# Varying a minibinder against dihydrofolate reductase

The target was dihydrofolate reductase from Sphingobacteriaceae, an enzyme that reduces dihydrofolate to tetrahydrofolate. Its binding site combined helices and loops, with hydrophobic side chains, exposed backbone and positive charges.

Target sequence: MNDGNSSSPLGAEELNDRTEKPLQGLGLSIAVAVGENFAIGKNNQLLWHMPADLKFFKQTTSGHTVVMGRKTFDSVGRPLPNRRNIVITRDPSLKINGVEVVNSLDEALEITQAEEKPVFIVGGAEIYRQALPKTTTLYLTTIHQNFDADTFFPEIDRNEWKVISIEAHKANEKNKYDYTFEVLERI

Starting binder, 69 residues: MKLPEGTFEKYEGFPEALEIAILNYIELHVDGVSDEQVEELKKINAAGKYDKLKKRANKYLEEYEKAHQ

Folding the sequences together gives this model.
Amino acid sequence: MNDGNSSSPLGAEELNDRTEKPLQGLGLSIAVAVGENFAIGKNNQLLWHMPADLKFFKQTTSGHTVVMGRKTFDSVGRPLPNRRNIVITRDPSLKINGVEVVNSLDEALEITQAEEKPVFIVGGAEIYRQALPKTTTLYLTTIHQNFDADTFFPEIDRNEWKVISIEAHKANEKNKYDYTFEVLERI
Amino acid sequence: MKLPEGTFEKYEGFPEALEIAILNYIELHVDGVSDEQVEELKKINAAGKYDKLKKRANKYLEEYEKAHQ
Repeated sequence: MNDGNSSSPLGAEELNDRTEKPLQGLGLSIAVAVGENFAIGKNNQLLWHMPADLKFFKQTTSGHTVVMGRKTFDSVGRPLPNRRNIVITRDPSLKINGVEVVNSLDEALEITQAEEKPVFIVGGAEIYRQALPKTTTLYLTTIHQNFDADTFFPEIDRNEWKVISIEAHKANEKNKYDYTFEVLERI
Repeated sequence: MKLPEGTFEKYEGFPEALEIAILNYIELHVDGVSDEQVEELKKINAAGKYDKLKKRANKYLEEYEKAHQ
């Protein structure tokens, strides 16, 4: 287990350490795209190809640690580049090149505890469900369509979250549906 | 860089799911696959030609890797 690798996320020479404080509330972040009905999957299959959302996801999570369940990793297909990849599975014998494997969300949080940058939970449904109560920042994409699904993101109580950023976009030739990016912080 | 073996075979016979899975994989792992390349992959997939789809996707992934290494 590799924790506590660095006291500075950017290197000492790139930061003014005397004027910058690590934030205790950086905590756990979620990155998720949901349909209007909170849909995230059906039959272990993805529901859409929305390249604008995938670009937002890459921009948001690059340079960070990402944590995902085994089914989500199977859909991603290989470790995401430019990110520390952690996969949660109940199979203690699983080994994946370029991936750290843990057996629980709590273990993932333990081995990332010293990180100065937010850690991102990136799916799937069970991991989102466990992570949401512990999450301080939510990077939420809403795809404005109801999808036939068997897998859903937990409902968000908007009274518990402050919208920090919101960008609404219309469908286009590459992105079949209207979509909205939100960044939410827990109040 | 190539499509991982074993990842996409489960989508054979489900062309809509296969298209989503391959295009999402490409978008997640590379930057800048052109609109023309995406449309060609969609066309090959609509024709049900999985072996050709895989070969063409691998060609685009290899070209990206060489251009950015």

All structures and binding effects here were computed and would need testing at the bench. Every change was made in the binder, on the best design so far.

## p.Ala17Trp, p.Ile20Tyr and p.His29Phe

Scoring these changes suggested far poorer binding. Phe29 still lay against the target's Arg78 and Leu80 but lacked histidine's hydrogen bond to the Val76 backbone. Tyr20 traded the target's Leu46 and Trp48 for His49, Trp17 leaned on its Gln45, and the whole binder shifted.

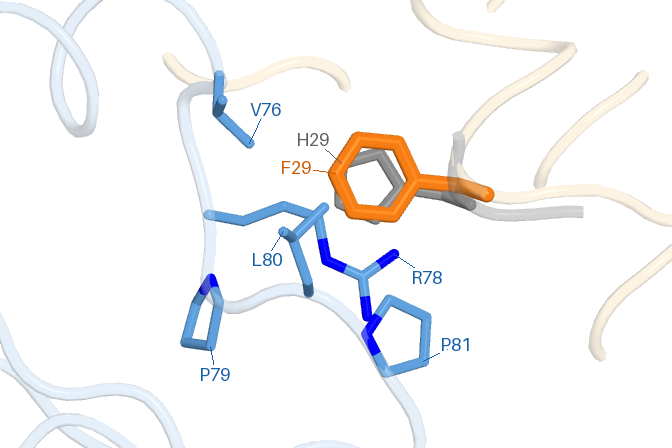
The p.His29Phe change near target Val76, Arg78 and Leu80, with the old side chain gray, the new one orange and target residues blue. In every panel, a dashed line is a polar contact in that particular model; only those that persist from model to model count as bonds in the text.

## p.Asn24Tyr, p.Tyr25Thr and p.Leu28Arg

This variant was predicted to bind far worse, and could not be placed reliably. Asn24 had hydrogen-bonded to the target's His49 and Trp48 backbone, while Tyr25 had covered its Gly77 and Arg78. Leu28 had rested on the target's Leu54, Phe57 and Leu80, probably a poor environment for arginine's charge.

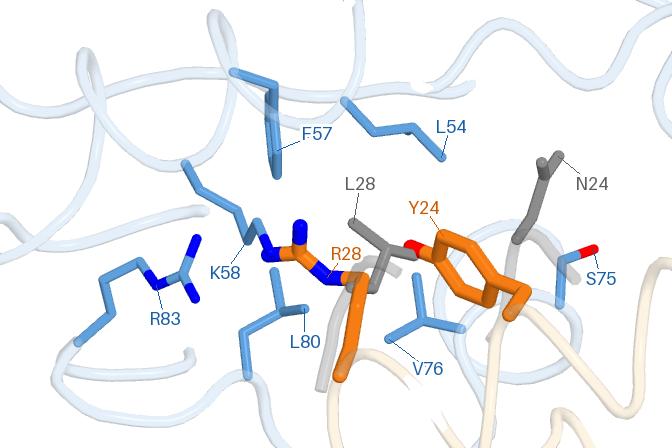
The p.Asn24Tyr and p.Leu28Arg changes, overlaid on the earlier pose near target Leu54, Phe57 and Leu80.

## p.Ala21Trp

With p.Ala21Trp applied, binding was expected to strengthen. Alanine had made no lasting contact. Tryptophan, with its broad ring and NH donor, reached the target's Leu46 and hydrogen-bonded to the Ser75 backbone, apparently filling unused space. This became the best design so far.

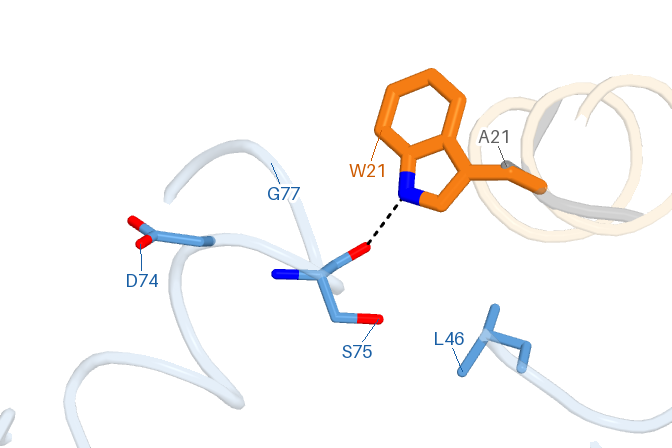
The p.Ala21Trp change near target Leu46 and Ser75.

## p.Leu28Trp

What p.Leu28Trp did, in the model, was leave binding about as it was. Tryptophan kept the target's Leu54 and Leu80 and added Leu46, Ser75 and Val76, but gave up Phe57. Gains and losses may have cancelled, and leucine stayed.

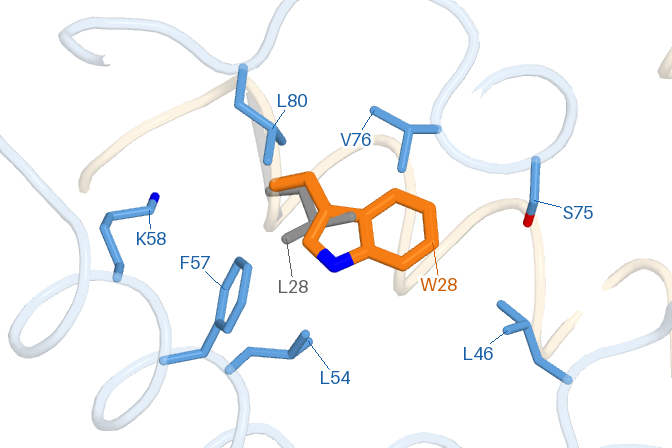
The p.Leu28Trp change among target Leu46, Leu54, Phe57 and Leu80.

## p.Met1Trp, p.Asn24Asp and p.Asp35His

Scoring this trio suggested much weaker binding, with no dependable placement. Met1 had touched the target's Arg78, and Asp35 had paired with its Lys174. Aspartate at 24 lacked the amide NH₂ that could donate to the target's Trp48 backbone, one possible cause among several.

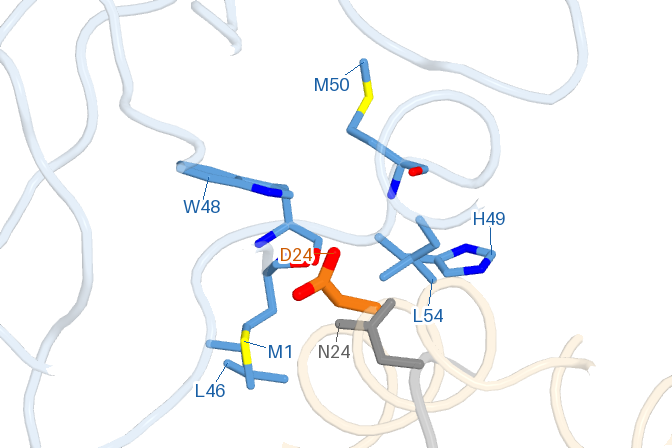
The p.Asn24Asp change, overlaid on the earlier pose near target Trp48 and His49.

## p.Phe14Asn and p.Val30Thr

Against the best design so far, this pair was predicted to bind better. Phe14 had only grazed the target's Gln45, whereas Asn14 hydrogen-bonded to it. Thr30 made a backbone hydrogen bond with the target's Lys58, which valine had merely brushed, although binder Asp31 lost its salt bridge there. Polar residues may suit these loop positions, and both were carried forward.

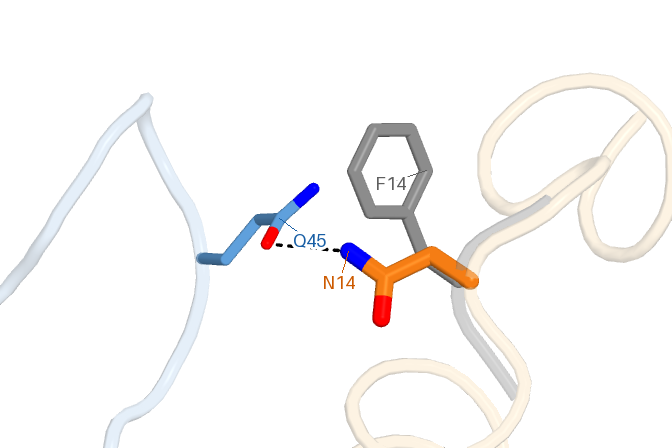
The p.Phe14Asn change near target Gln45.

## p.Asp35Glu

When p.Asp35Glu was applied, binding was expected to remain much the same. The longer side chain still touched the target's Lys174, but lost the salt bridge and approached the like-charged Glu173. That ion pair therefore seemed to matter little. Aspartate stayed.

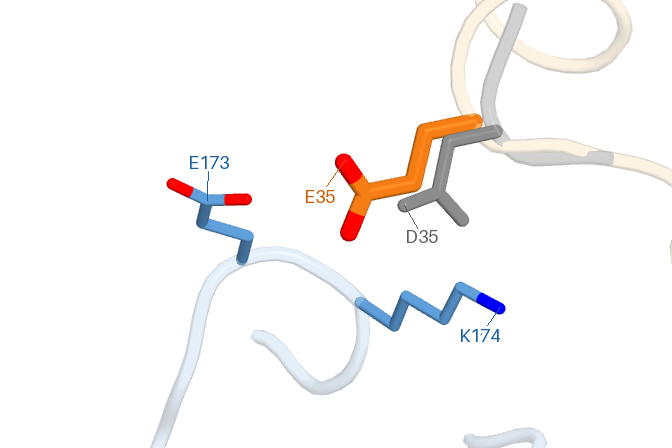
The p.Asp35Glu change near target Glu173 and Lys174.

## p.Tyr25Arg

The computed effect of p.Tyr25Arg was to reduce binding sharply. Tyrosine had lain across the target's Gly77 and Arg78, and arginine kept only Gly77. An aromatic ring can stack against arginine, whereas a second positive charge may have been repelled.

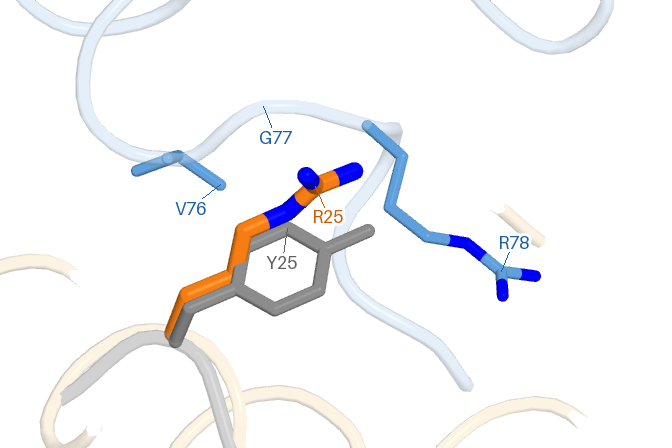
The p.Tyr25Arg change near target Gly77 and Arg78.

## p.Ala17Glu and p.Asn24Phe

Scoring these changes suggested poorer binding. Phe24 still touched the target's Leu46 and Leu54 but could not reproduce asparagine's hydrogen bonds to Trp48 and His49. Glu17 settled against the target's Gln45, while binder Asn14 lost its hydrogen bond to that residue. Either change could have contributed.

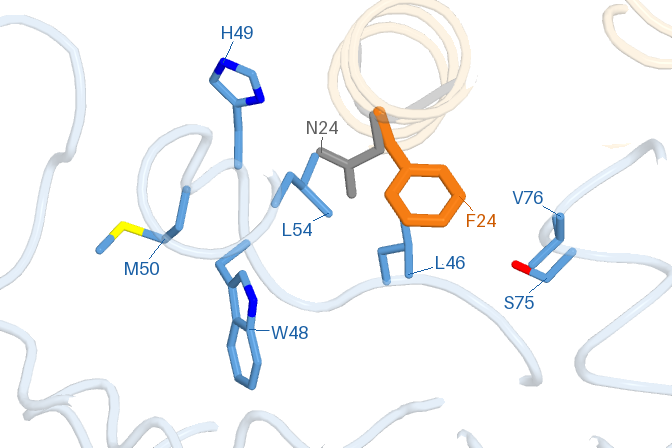
The p.Asn24Phe change near target Leu46, Trp48, His49 and Leu54.

## p.Leu23Tyr and p.Tyr25Ser

This variant was predicted to fall far below the best design so far. Tyr23 met the target's His49, as leucine had, but little Ser25 no longer reached its Gly77 or Arg78. Binder Glu27 also lost its salt bridge to target Lys58. Removing the ring at 25 seemed the likelier cause.

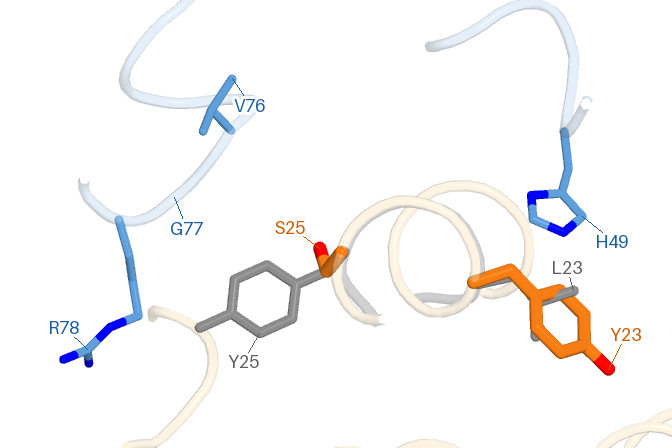
The p.Tyr25Ser and p.Leu23Tyr changes near target His49, Gly77 and Arg78.

## p.Leu28Phe

With p.Leu28Phe applied, binding was expected to weaken. Phenylalanine kept all of leucine's partners and added the target's Leu46, which binder Ile20 and Asn24 then ceased to touch. Contacts around target Gln45 also rearranged. The ring may have displaced its neighbors, though the contacts did not clearly explain why the larger tryptophan had been tolerated.

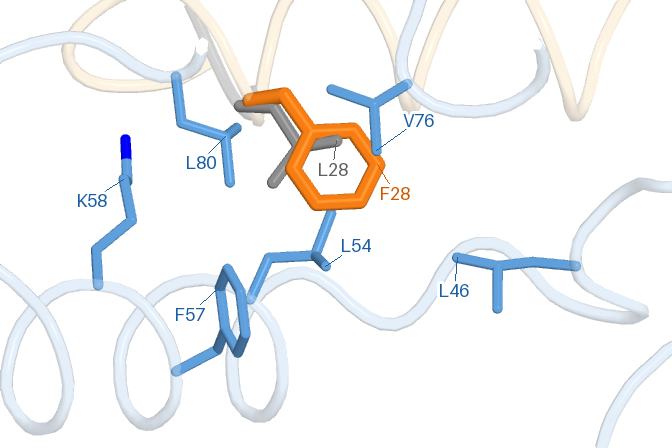
The p.Leu28Phe change among target Leu46, Leu54, Phe57 and Leu80.

## p.Ile20Leu, p.Asn24Ser and p.His29Glu

What these changes did was greatly reduce predicted binding. Leu20 slid from the target's Leu46 to Leu47. Ser24 still hydrogen-bonded to its His49 but lost Leu46, Leu54 and the Trp48 backbone. Glu29 formed a salt bridge with target Arg78 while giving up Val76 and Leu80. The new ion pair apparently could not offset the combined losses.

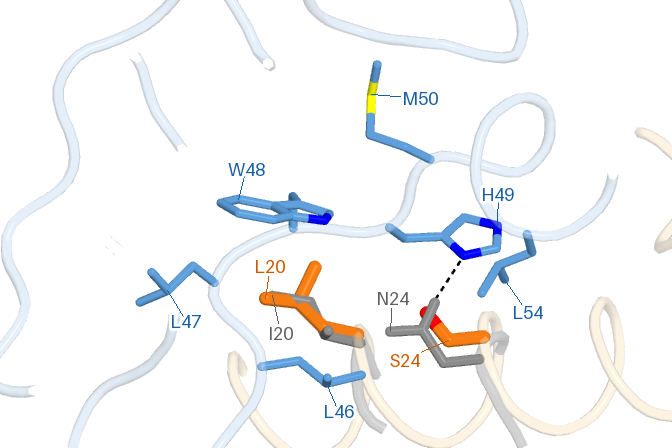
The p.Asn24Ser and p.Ile20Leu changes near target Leu46, Leu47, Trp48 and His49.

## p.Leu28Trp and p.Thr30Tyr

Scoring this pair suggested far weaker binding. Trp28 made the same contacts as when tried alone, and Tyr30 kept the backbone hydrogen bond to target Lys58. Binder Asn24, however, lost its hydrogen bond to target His49 and its contact with Leu54. Since tryptophan had been neutral in an earlier design, Tyr30 or the combination was probably responsible.

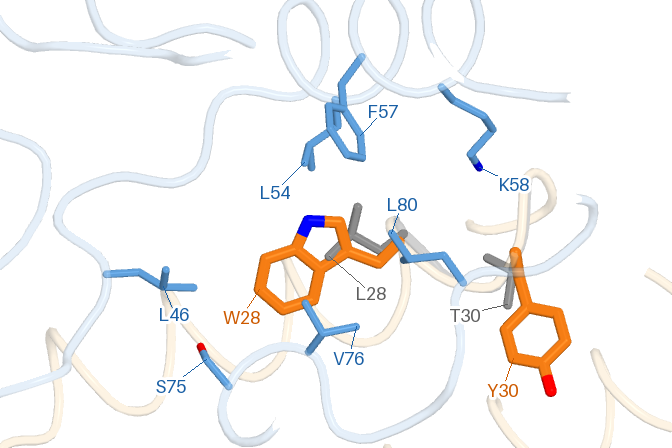
The p.Leu28Trp and p.Thr30Tyr changes near target Leu54, Lys58 and Leu80.

## p.Ile20Asn and p.Leu23Pro

Predicted binding was far worse than for the best design so far. Asn20 hydrogen-bonded to the target's Leu47 backbone but abandoned the hydrophobic contact with Leu46. Pro23 still touched target His49, yet proline lacks a backbone NH and may have strained the binder's second helix.

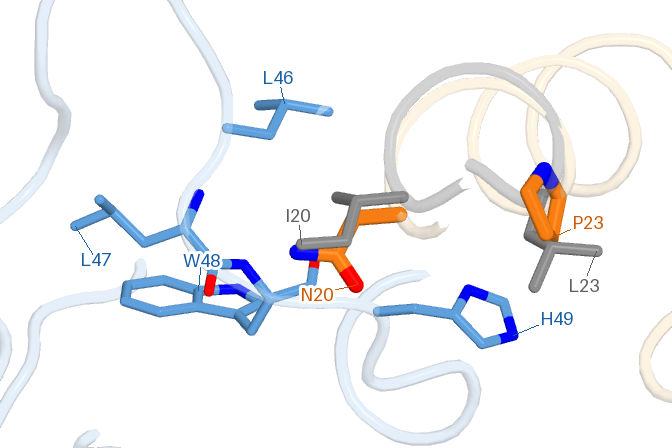
The p.Ile20Asn and p.Leu23Pro changes near target Leu46, Leu47 and His49.

## p.Glu27Phe, p.Gln37Phe and p.Ile44Leu

When these changes were applied, binding was expected to strengthen. Phe27 kept glutamate's contacts with the target's Pro51 and Leu54 and its backbone hydrogen bond to Lys58, and added His49. Glutamate's salt bridge to Lys58 disappeared, but binder Asp31 regained its own. Binder positions 37 and 44 made no sustained target contact before or after. The ring at 27 plausibly suited its largely nonpolar surroundings, though it was never tested alone. All three were kept.

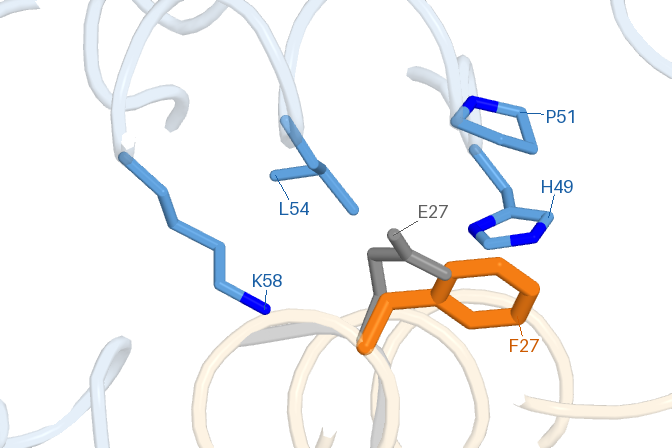
The p.Glu27Phe change near target His49, Pro51, Leu54 and Lys58.

## The final design

The best design overall carried p.Phe14Asn, p.Ala21Trp, p.Glu27Phe, p.Val30Thr, p.Gln37Phe and p.Ile44Leu. It was predicted to bind far better than the starting binder, with a confidently modelled interface.

Final sequence: MKLPEGTFEKYEGNPEALEIWILNYIFLHTDGVSDEFVEELKKLNAAGKYDKLKKRANKYLEEYEKAHQ

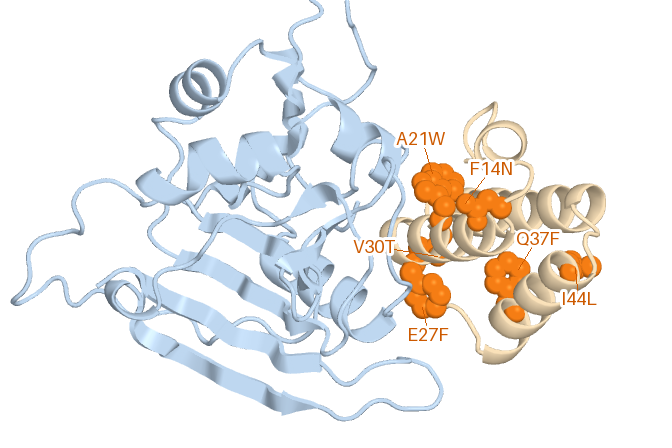
The final complex, with the target pale blue, the binder pale orange and side chains differing from the start as orange spheres.

## What this target wants from a binder

The predictions favored an interface carried by the binder's second helix. Its hydrophobic Ile20, Trp21, Phe27 and Leu28 covered the target's Leu46, Trp48, Pro51, Leu54, Phe57 and Leu80, while Leu23 met His49. Binder position 25 favored an aromatic ring over the target's Gly77 and Arg78.

Hydrogen bonds to the target backbone accompanied this packing, from binder Trp21 to Ser75, Asn24 to Trp48 and His29 to Val76. Every variant replacing Asn24 or His29 fared worse, though always alongside other changes. In the binder's loops, the models favored small polar residues at 14 and 30, taken together, with Asp31 pairing with target Lys58.

The predictions argued against arginine at binder position 25 and phenylalanine at 28. Less certainly, they discouraged proline within the helix, a bulky residue at 30, and giving up hydrophobic packing for a new polar contact.